User: The target is a toxin, and the binder is an antibody Fv.

Target sequence: MGIRWTASAAKHGVDREDALNAILHQIYHVEQFDEPRVDPGTRPDLFIGPARDGLRILEVMAVITPPSDLLIFHVMEARQKILDIAERETEK

Starting Fv: VH: QVQLVQSGAEVKKPGSSVKVSCKASGYTYPFATISWVRQAPGQGLEWIGGISLLFGIPNYNAKFQGRVTITVDKSTTTAYMELSSLRSEDTAVYFCARFPGISRRNTNDVWGQGTTVTVSS VL: DIQMTQSPSSLSASVGDRVTITCKASQSIYSFLAWYQQKPGKAPKFLIYAAKRLASGVPDRFSGSGSGTDFTLTISSLQPEDFATYFCQQRASSPLTFGQGTKLEIK

What site does the Fv cover?

Expert: It centres on the toxin's strand from Ile27 to His29, extending to the helix bearing Leu24 and His25, a hydrophobic patch around Phe47, and the acidic C-terminal region. The structures, and whether each substitution helps or hurts binding, are computed predictions that no measurement has confirmed.

Numbering runs sequentially along each chain. Antibody residues are marked VH or VL, and unmarked residues belong to the toxin. Each round builds on the best design so far and is compared with it.

User: What does threonine in place of VH Gly101 do?

Expert: The modelled interaction is about unchanged, so glycine stays. In CDR-H3, glycine only grazes Gln26 and Ile27, whereas threonine hydrogen-bonds to Gln26 and rests against Tyr28 and His29. Neighbouring contacts shift, with VH Ser103 leaving His29 and VL Phe32 leaving Tyr28, which may cancel the gains.

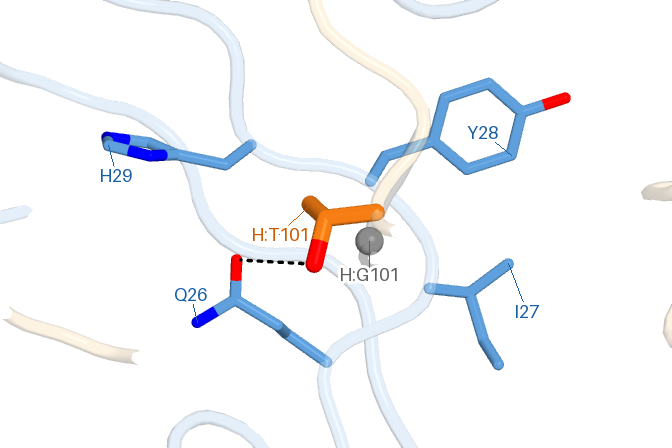
Threonine (orange) in place of VH Gly101 (gray), with toxin residues Gln26 to His29 in blue. Throughout, dashed lines are the polar contacts of just the one model drawn; the discussion ignores those that don't recur across predictions.

User: And proline in place of VH Arg105?

Expert: It comes out far behind in the prediction. This CDR-H3 arginine forms a salt bridge with Glu31. Proline removes the charge and restricts the backbone, either of which could matter, but the variant cannot be placed reliably enough to read its contacts.

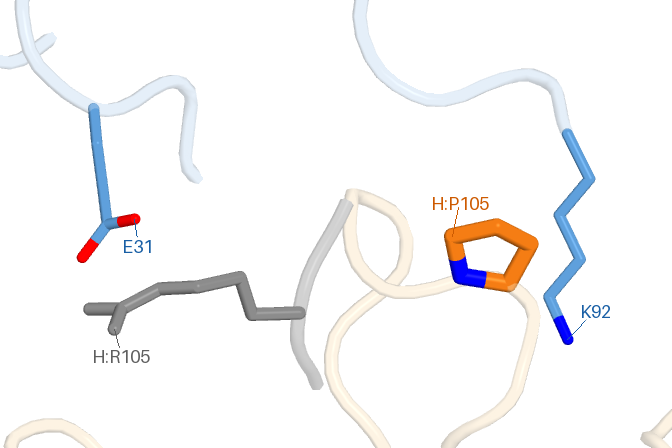
Proline in place of VH Arg105, overlaid on the earlier design's pose near Glu31 and Lys92.

User: What about arginine in place of VH Thr33, together with threonine in place of VH Ser103?

Expert: The modelled interaction gets stronger, and both are carried forward. In CDR-H1, the old threonine touches Leu24, while the longer arginine lies against His25. In CDR-H3, VH Thr103 keeps serine's contact with His29. VH Phe31 also gains Ile23 and VH Phe55 gains Leu24, suggesting fuller hydrophobic packing, though neither substitution can take the credit alone.

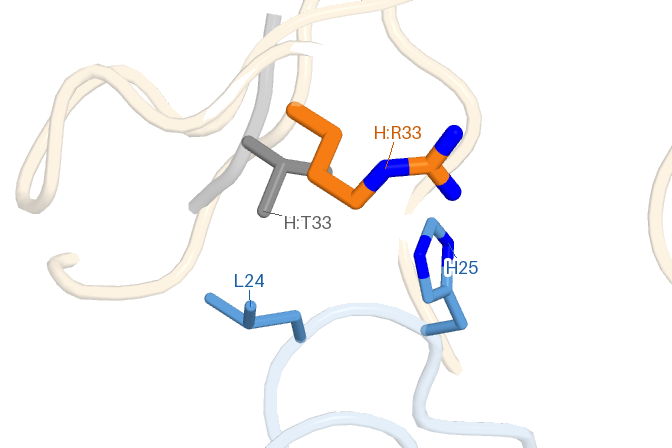
Arginine in place of VH Thr33, beside Leu24 and His25.

User: On that background, how does threonine in place of VH Gly101 fare?

Expert: It falls far behind in the prediction. Glycine still skims Gln26 and Ile27, but the threonine variant has no dependable pose, so contacts cannot explain the drop. A previously neutral substitution seems to have become costly with the changed surroundings.

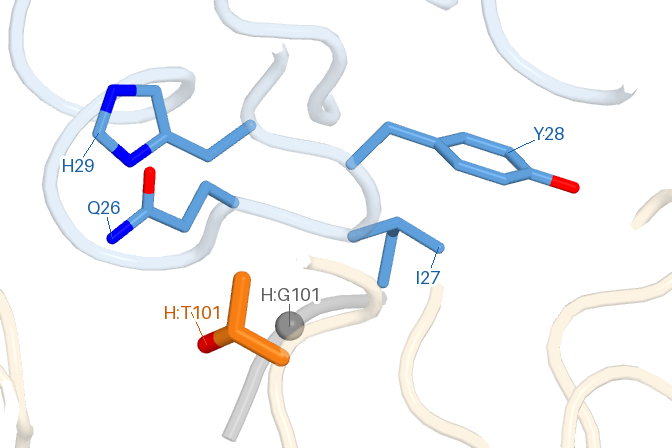
Threonine in place of VH Gly101, with Gln26, Ile27, Tyr28 and His29.

User: And isoleucine in place of VH Gly101?

Expert: The prediction puts it about level, and glycine remains. Isoleucine leans on Gln26 and other CDR-H3 residues gain contacts, while VH Phe31 loses Ile23 and VL Phe32 loses Tyr28. Since this larger side chain is tolerated, bulk alone is unlikely to explain the threonine result.

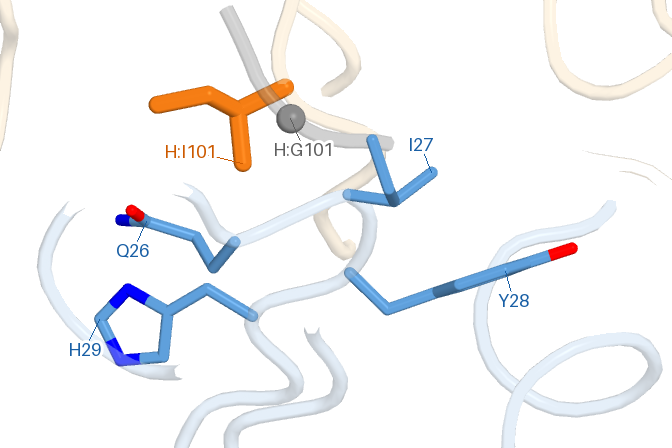
Isoleucine in place of VH Gly101, near Gln26 to His29.

User: What happens with serine in place of VL Pro95?

Expert: The modelled interaction gets much stronger, and serine joins the best design so far. Neither residue at this CDR-L3 position makes lasting contact with the toxin. However, VL Ser94 gains a hydrogen bond to Asn21 and contact with His25, and VL Gln27 bonds to the Gly54 backbone. Removing proline's rigid ring may let nearby residues settle more favorably.

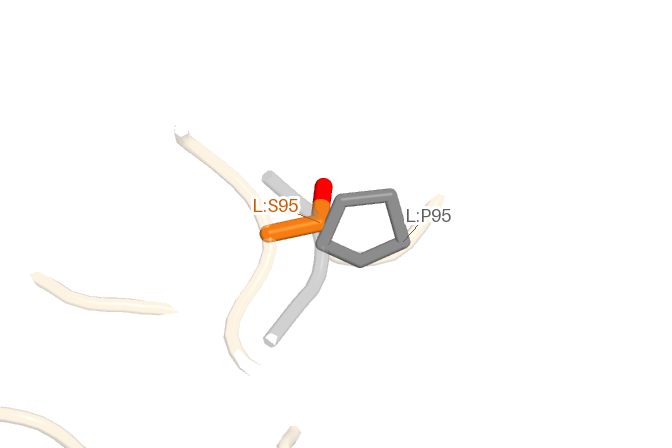
Serine in place of VL Pro95, with no toxin residue near enough to show.

User: How about leucine in place of VH Ile102?

Expert: That comes out behind in the prediction. This CDR-H3 isoleucine pairs its backbone with those of Ile27 and His29, while its side chain meets Tyr28 and Thr90. Leucine keeps that packing and touches Ile27, but loses both hydrogen bonds. Isoleucine branches nearer the backbone, which may favor the extended shape needed for strand pairing.

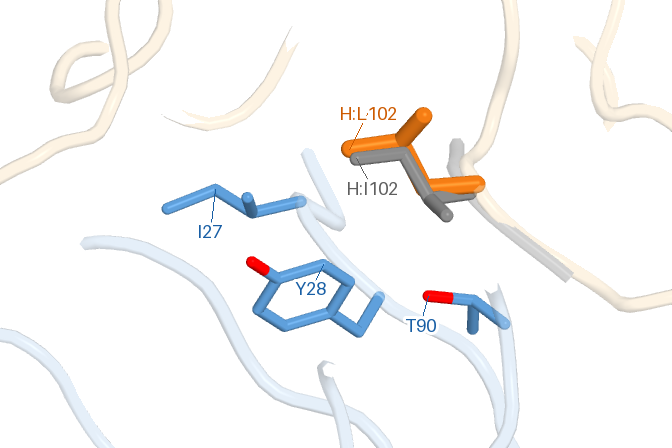
Leucine in place of VH Ile102, among Ile27, Tyr28 and Thr90.

User: What does arginine in place of VH Ile57 do?

Expert: It comes out ahead in the prediction and is kept. Isoleucine in CDR-H2 touches Leu24, whereas arginine reaches along the helix to lie against Leu20 and form a salt bridge with Glu17. Its hydrocarbon stem and charged tip appear to suit this mixed surface. VH Arg33 also gains Leu24, and VH Asn106 bonds to the Thr90 backbone.

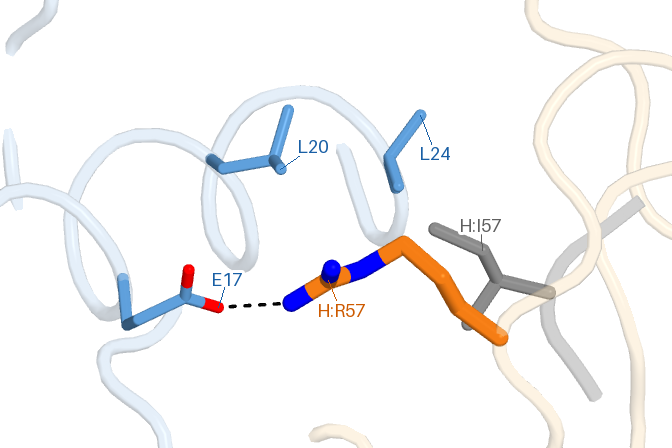
Arginine in place of VH Ile57, with Glu17, Leu20 and Leu24.

User: And methionine in place of VH Asn106?

Expert: The modelled interaction gets weaker, so asparagine stays. Its amide links CDR-H3 to the Thr90 backbone, while methionine has no side-chain hydrogen-bond donor and finds no stable partner. VH Arg104 also trades its bond to the Glu31 backbone for one to the Glu89 backbone. Losing the Thr90 link is a plausible cost.

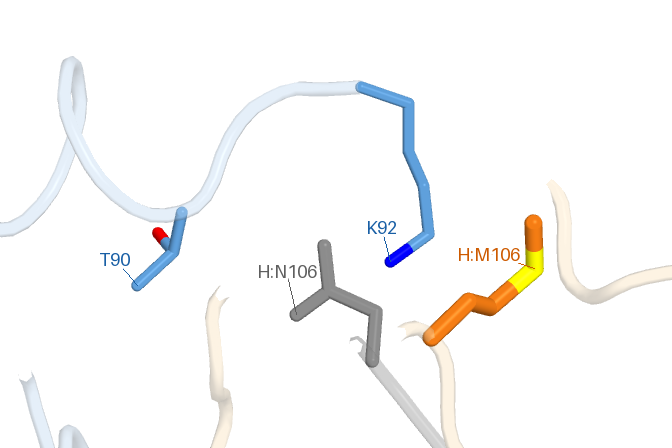
Methionine in place of VH Asn106, near Thr90 and Lys92.

User: With VH Arg57 present, what about leucine in place of VH Ile102?

Expert: Here the prediction leaves it far behind. Leucine touches Ile27 and retains the backbone bond to His29, but loses the one to Ile27 and the packing against Tyr28 and Thr90. VH Arg104 and VH Asn106 lose hydrogen bonds too. Both leucine rounds erode strand pairing, suggesting that side-chain shape matters beyond hydrophobicity.

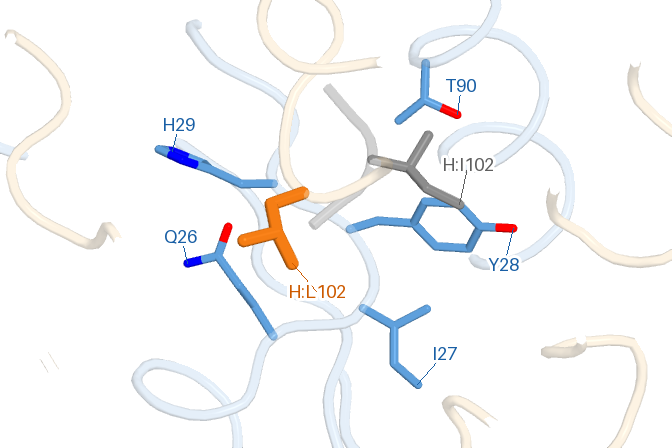
Leucine in place of VH Ile102, with Gln26 to His29 and Thr90.

User: How does leucine in place of VH Arg33 compare?

Expert: The modelled interaction gets much weaker. Arginine spans Leu24 and His25, but leucine reaches only Leu24. Despite some gains elsewhere, CDR-H2 gives up contacts along this helix: VH Phe55 with Leu24, VH Arg57 with Leu20, and VH Asn59 with His25. Arginine's reach may help seat both loops.

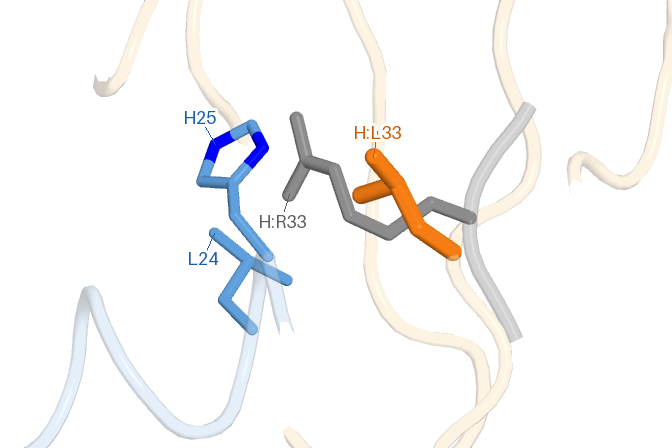
Leucine in place of VH Arg33, beside Leu24 and His25.

User: What about tyrosine in place of VL Arg53?

Expert: This variant lands far behind in the prediction. From CDR-L2, arginine hydrogen-bonds to the backbones of Glu87 and Thr90 and to the Thr90 side chain. Tyrosine instead touches and hydrogen-bonds to Glu87 and Glu91, and VH Asn106 loses its Thr90 bond. A positive group with several donors probably suits this acidic helix end better than a neutral ring.

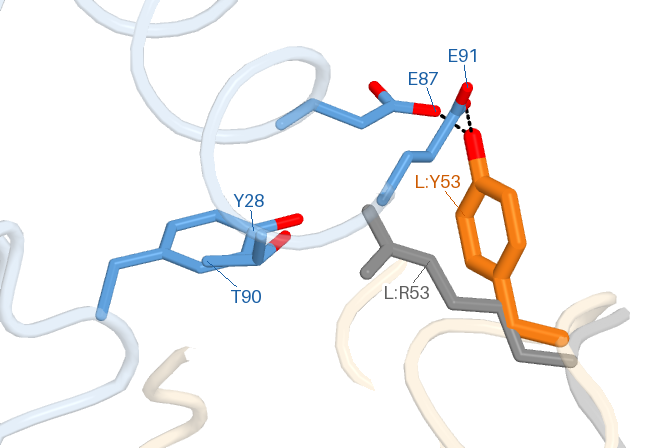
Tyrosine in place of VL Arg53, with Tyr28, Glu87, Thr90 and Glu91.

User: And serine in place of VH Arg33?

Expert: Serine makes the modelled interaction much weaker. It hydrogen-bonds to the Leu24 backbone but gives up arginine's packing against Leu24 and His25. As with leucine, VH Arg57 also loses Leu20. Neither shorter replacement, polar or hydrophobic, covers His25, which supports a role for length.

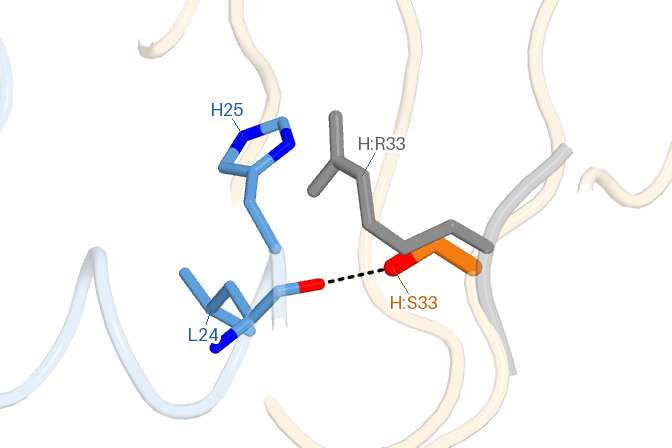
Serine in place of VH Arg33, next to Leu24 and His25.

User: What follows from tryptophan in place of VH Phe55 plus isoleucine in place of VH Arg104?

Expert: The pair comes out behind in the prediction. Tryptophan in CDR-H2 keeps phenylalanine's contacts with Met1, Ile3 and Leu24, adding Ser68 and Leu70. Isoleucine in CDR-H3 hardly reaches the toxin, losing arginine's salt bridge to Glu89 and bond to the Glu31 backbone. Hydrogen bonds to Thr90 disappear as well. The polar losses may outweigh the added packing, but the two effects are not separated.

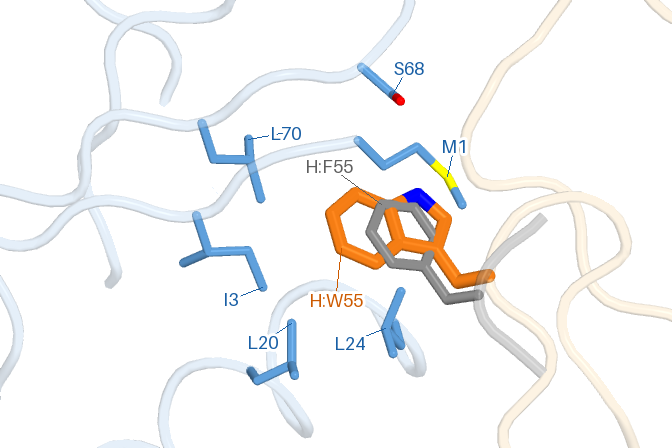
Tryptophan in place of VH Phe55, with Met1, Ile3, Leu24, Ser68 and Leu70.

User: How about asparagine in place of VH Tyr29 with tyrosine in place of VL Arg91?

Expert: Together they make the modelled interaction weaker. VH Tyr29 in CDR-H1 lies against Gln26 and His29 and hydrogen-bonds to both, while the shorter asparagine holds neither. In CDR-L3, the new tyrosine rests on Ile27, which arginine only brushes. That gain may fail to repay the CDR-H1 loss, though either substitution could contribute to the decline.

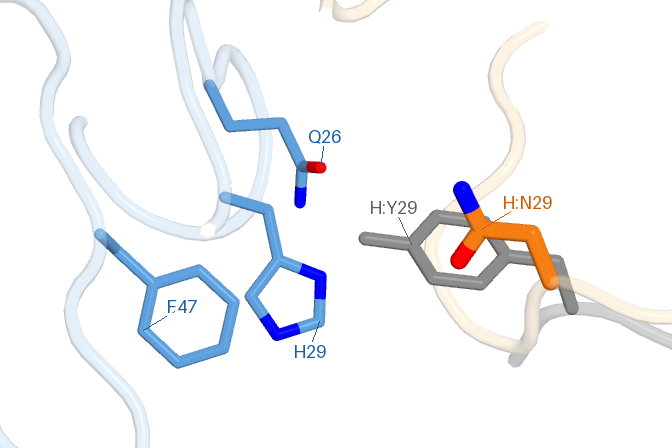
Asparagine in place of VH Tyr29, near Gln26, His29 and Phe47.

User: And valine in place of VH Gly101 with asparagine in place of VL Arg53?

Expert: In the prediction, this combination comes out behind. Valine adds packing against Gln26, but asparagine scarcely reaches Glu87 and Glu91 and loses arginine's hydrogen bonds. This fits a preference for VL Arg53, although valine's own effect is unknown.

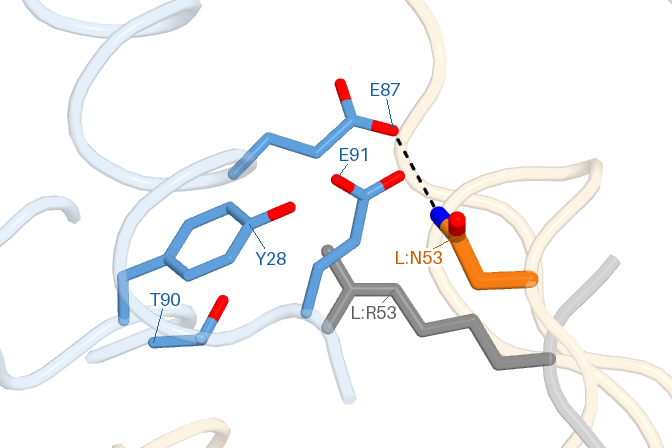
Asparagine in place of VL Arg53, with Tyr28, Glu87, Thr90 and Glu91.

User: What does tyrosine in place of VH Phe31 do?

Expert: The modelled interaction gets weaker. This CDR-H1 phenylalanine nestles among Ile23, His29, Phe47, Ile64 and Leu70. Tyrosine gains a hydrogen bond to the Ser68 backbone but loses Ile23 and His29. Accommodating the hydroxyl may shift the ring within this mostly hydrophobic pocket.

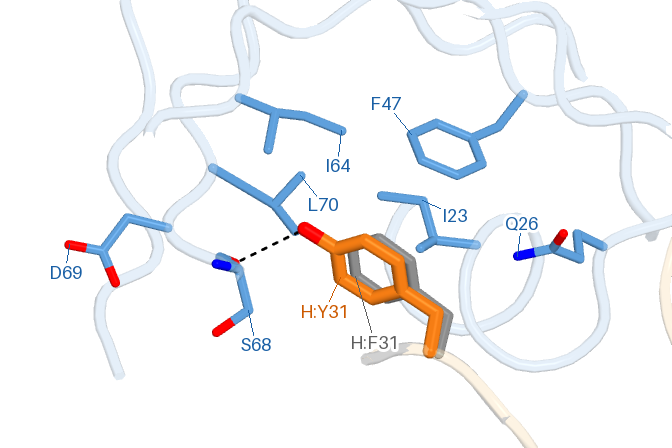
Tyrosine in place of VH Phe31, among Ile23, Phe47, Ile64, Ser68 and Leu70.

User: Which design is best overall?

Expert: The one carrying VH Arg33, VH Arg57, VH Thr103 and VL Ser95. It comes out far ahead of the start in the prediction, with a confidently modelled interface.

Its sequence: VH: QVQLVQSGAEVKKPGSSVKVSCKASGYTYPFARISWVRQAPGQGLEWIGGISLLFGRPNYNAKFQGRVTITVDKSTTTAYMELSSLRSEDTAVYFCARFPGITRRNTNDVWGQGTTVTVSS VL: DIQMTQSPSSLSASVGDRVTITCKASQSIYSFLAWYQQKPGKAPKFLIYAAKRLASGVPDRFSGSGSGTDFTLTISSLQPEDFATYFCQQRASSSLTFGQGTKLEIK

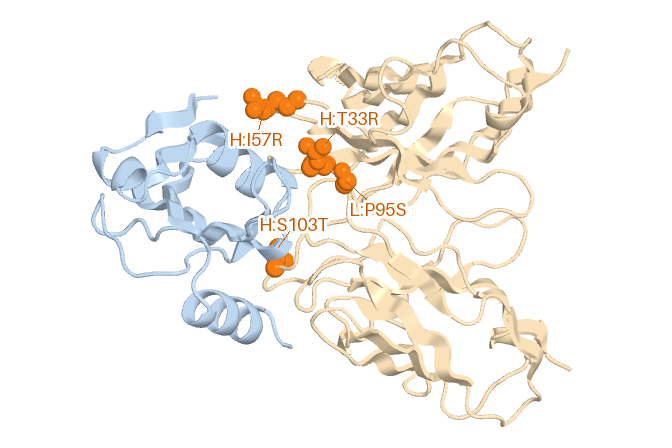
The whole complex, with the toxin pale blue, the Fv pale orange and side chains that differ from the start as orange spheres.

User: What does this target want from a binder?

Expert: The predictions favor a core in which VH Ile102 pairs with the strand at Ile27 and His29, and VH Phe31 fills the hydrophobic pocket with a nonpolar ring. VH Tyr29 appears to support it through packing and hydrogen bonds.

Around that core, they favor long, positive side chains: VH Arg33 across Leu24 and His25, VH Arg57 at Glu17, VH Arg105 at Glu31, VL Arg53 at the C-terminal helix and, less certainly, VH Arg104 at Glu89. They also prefer the hydrogen-bonding amide of VH Asn106, and VL Ser95, which seems to act through its neighbours.

They argue against shortening those arginines, leucine at VH position 102, and a hydroxyl on VH Phe31. No tested replacement of VH Gly101 brings a predicted gain, even when it adds contacts, so each new contact needs weighing against those it displaces.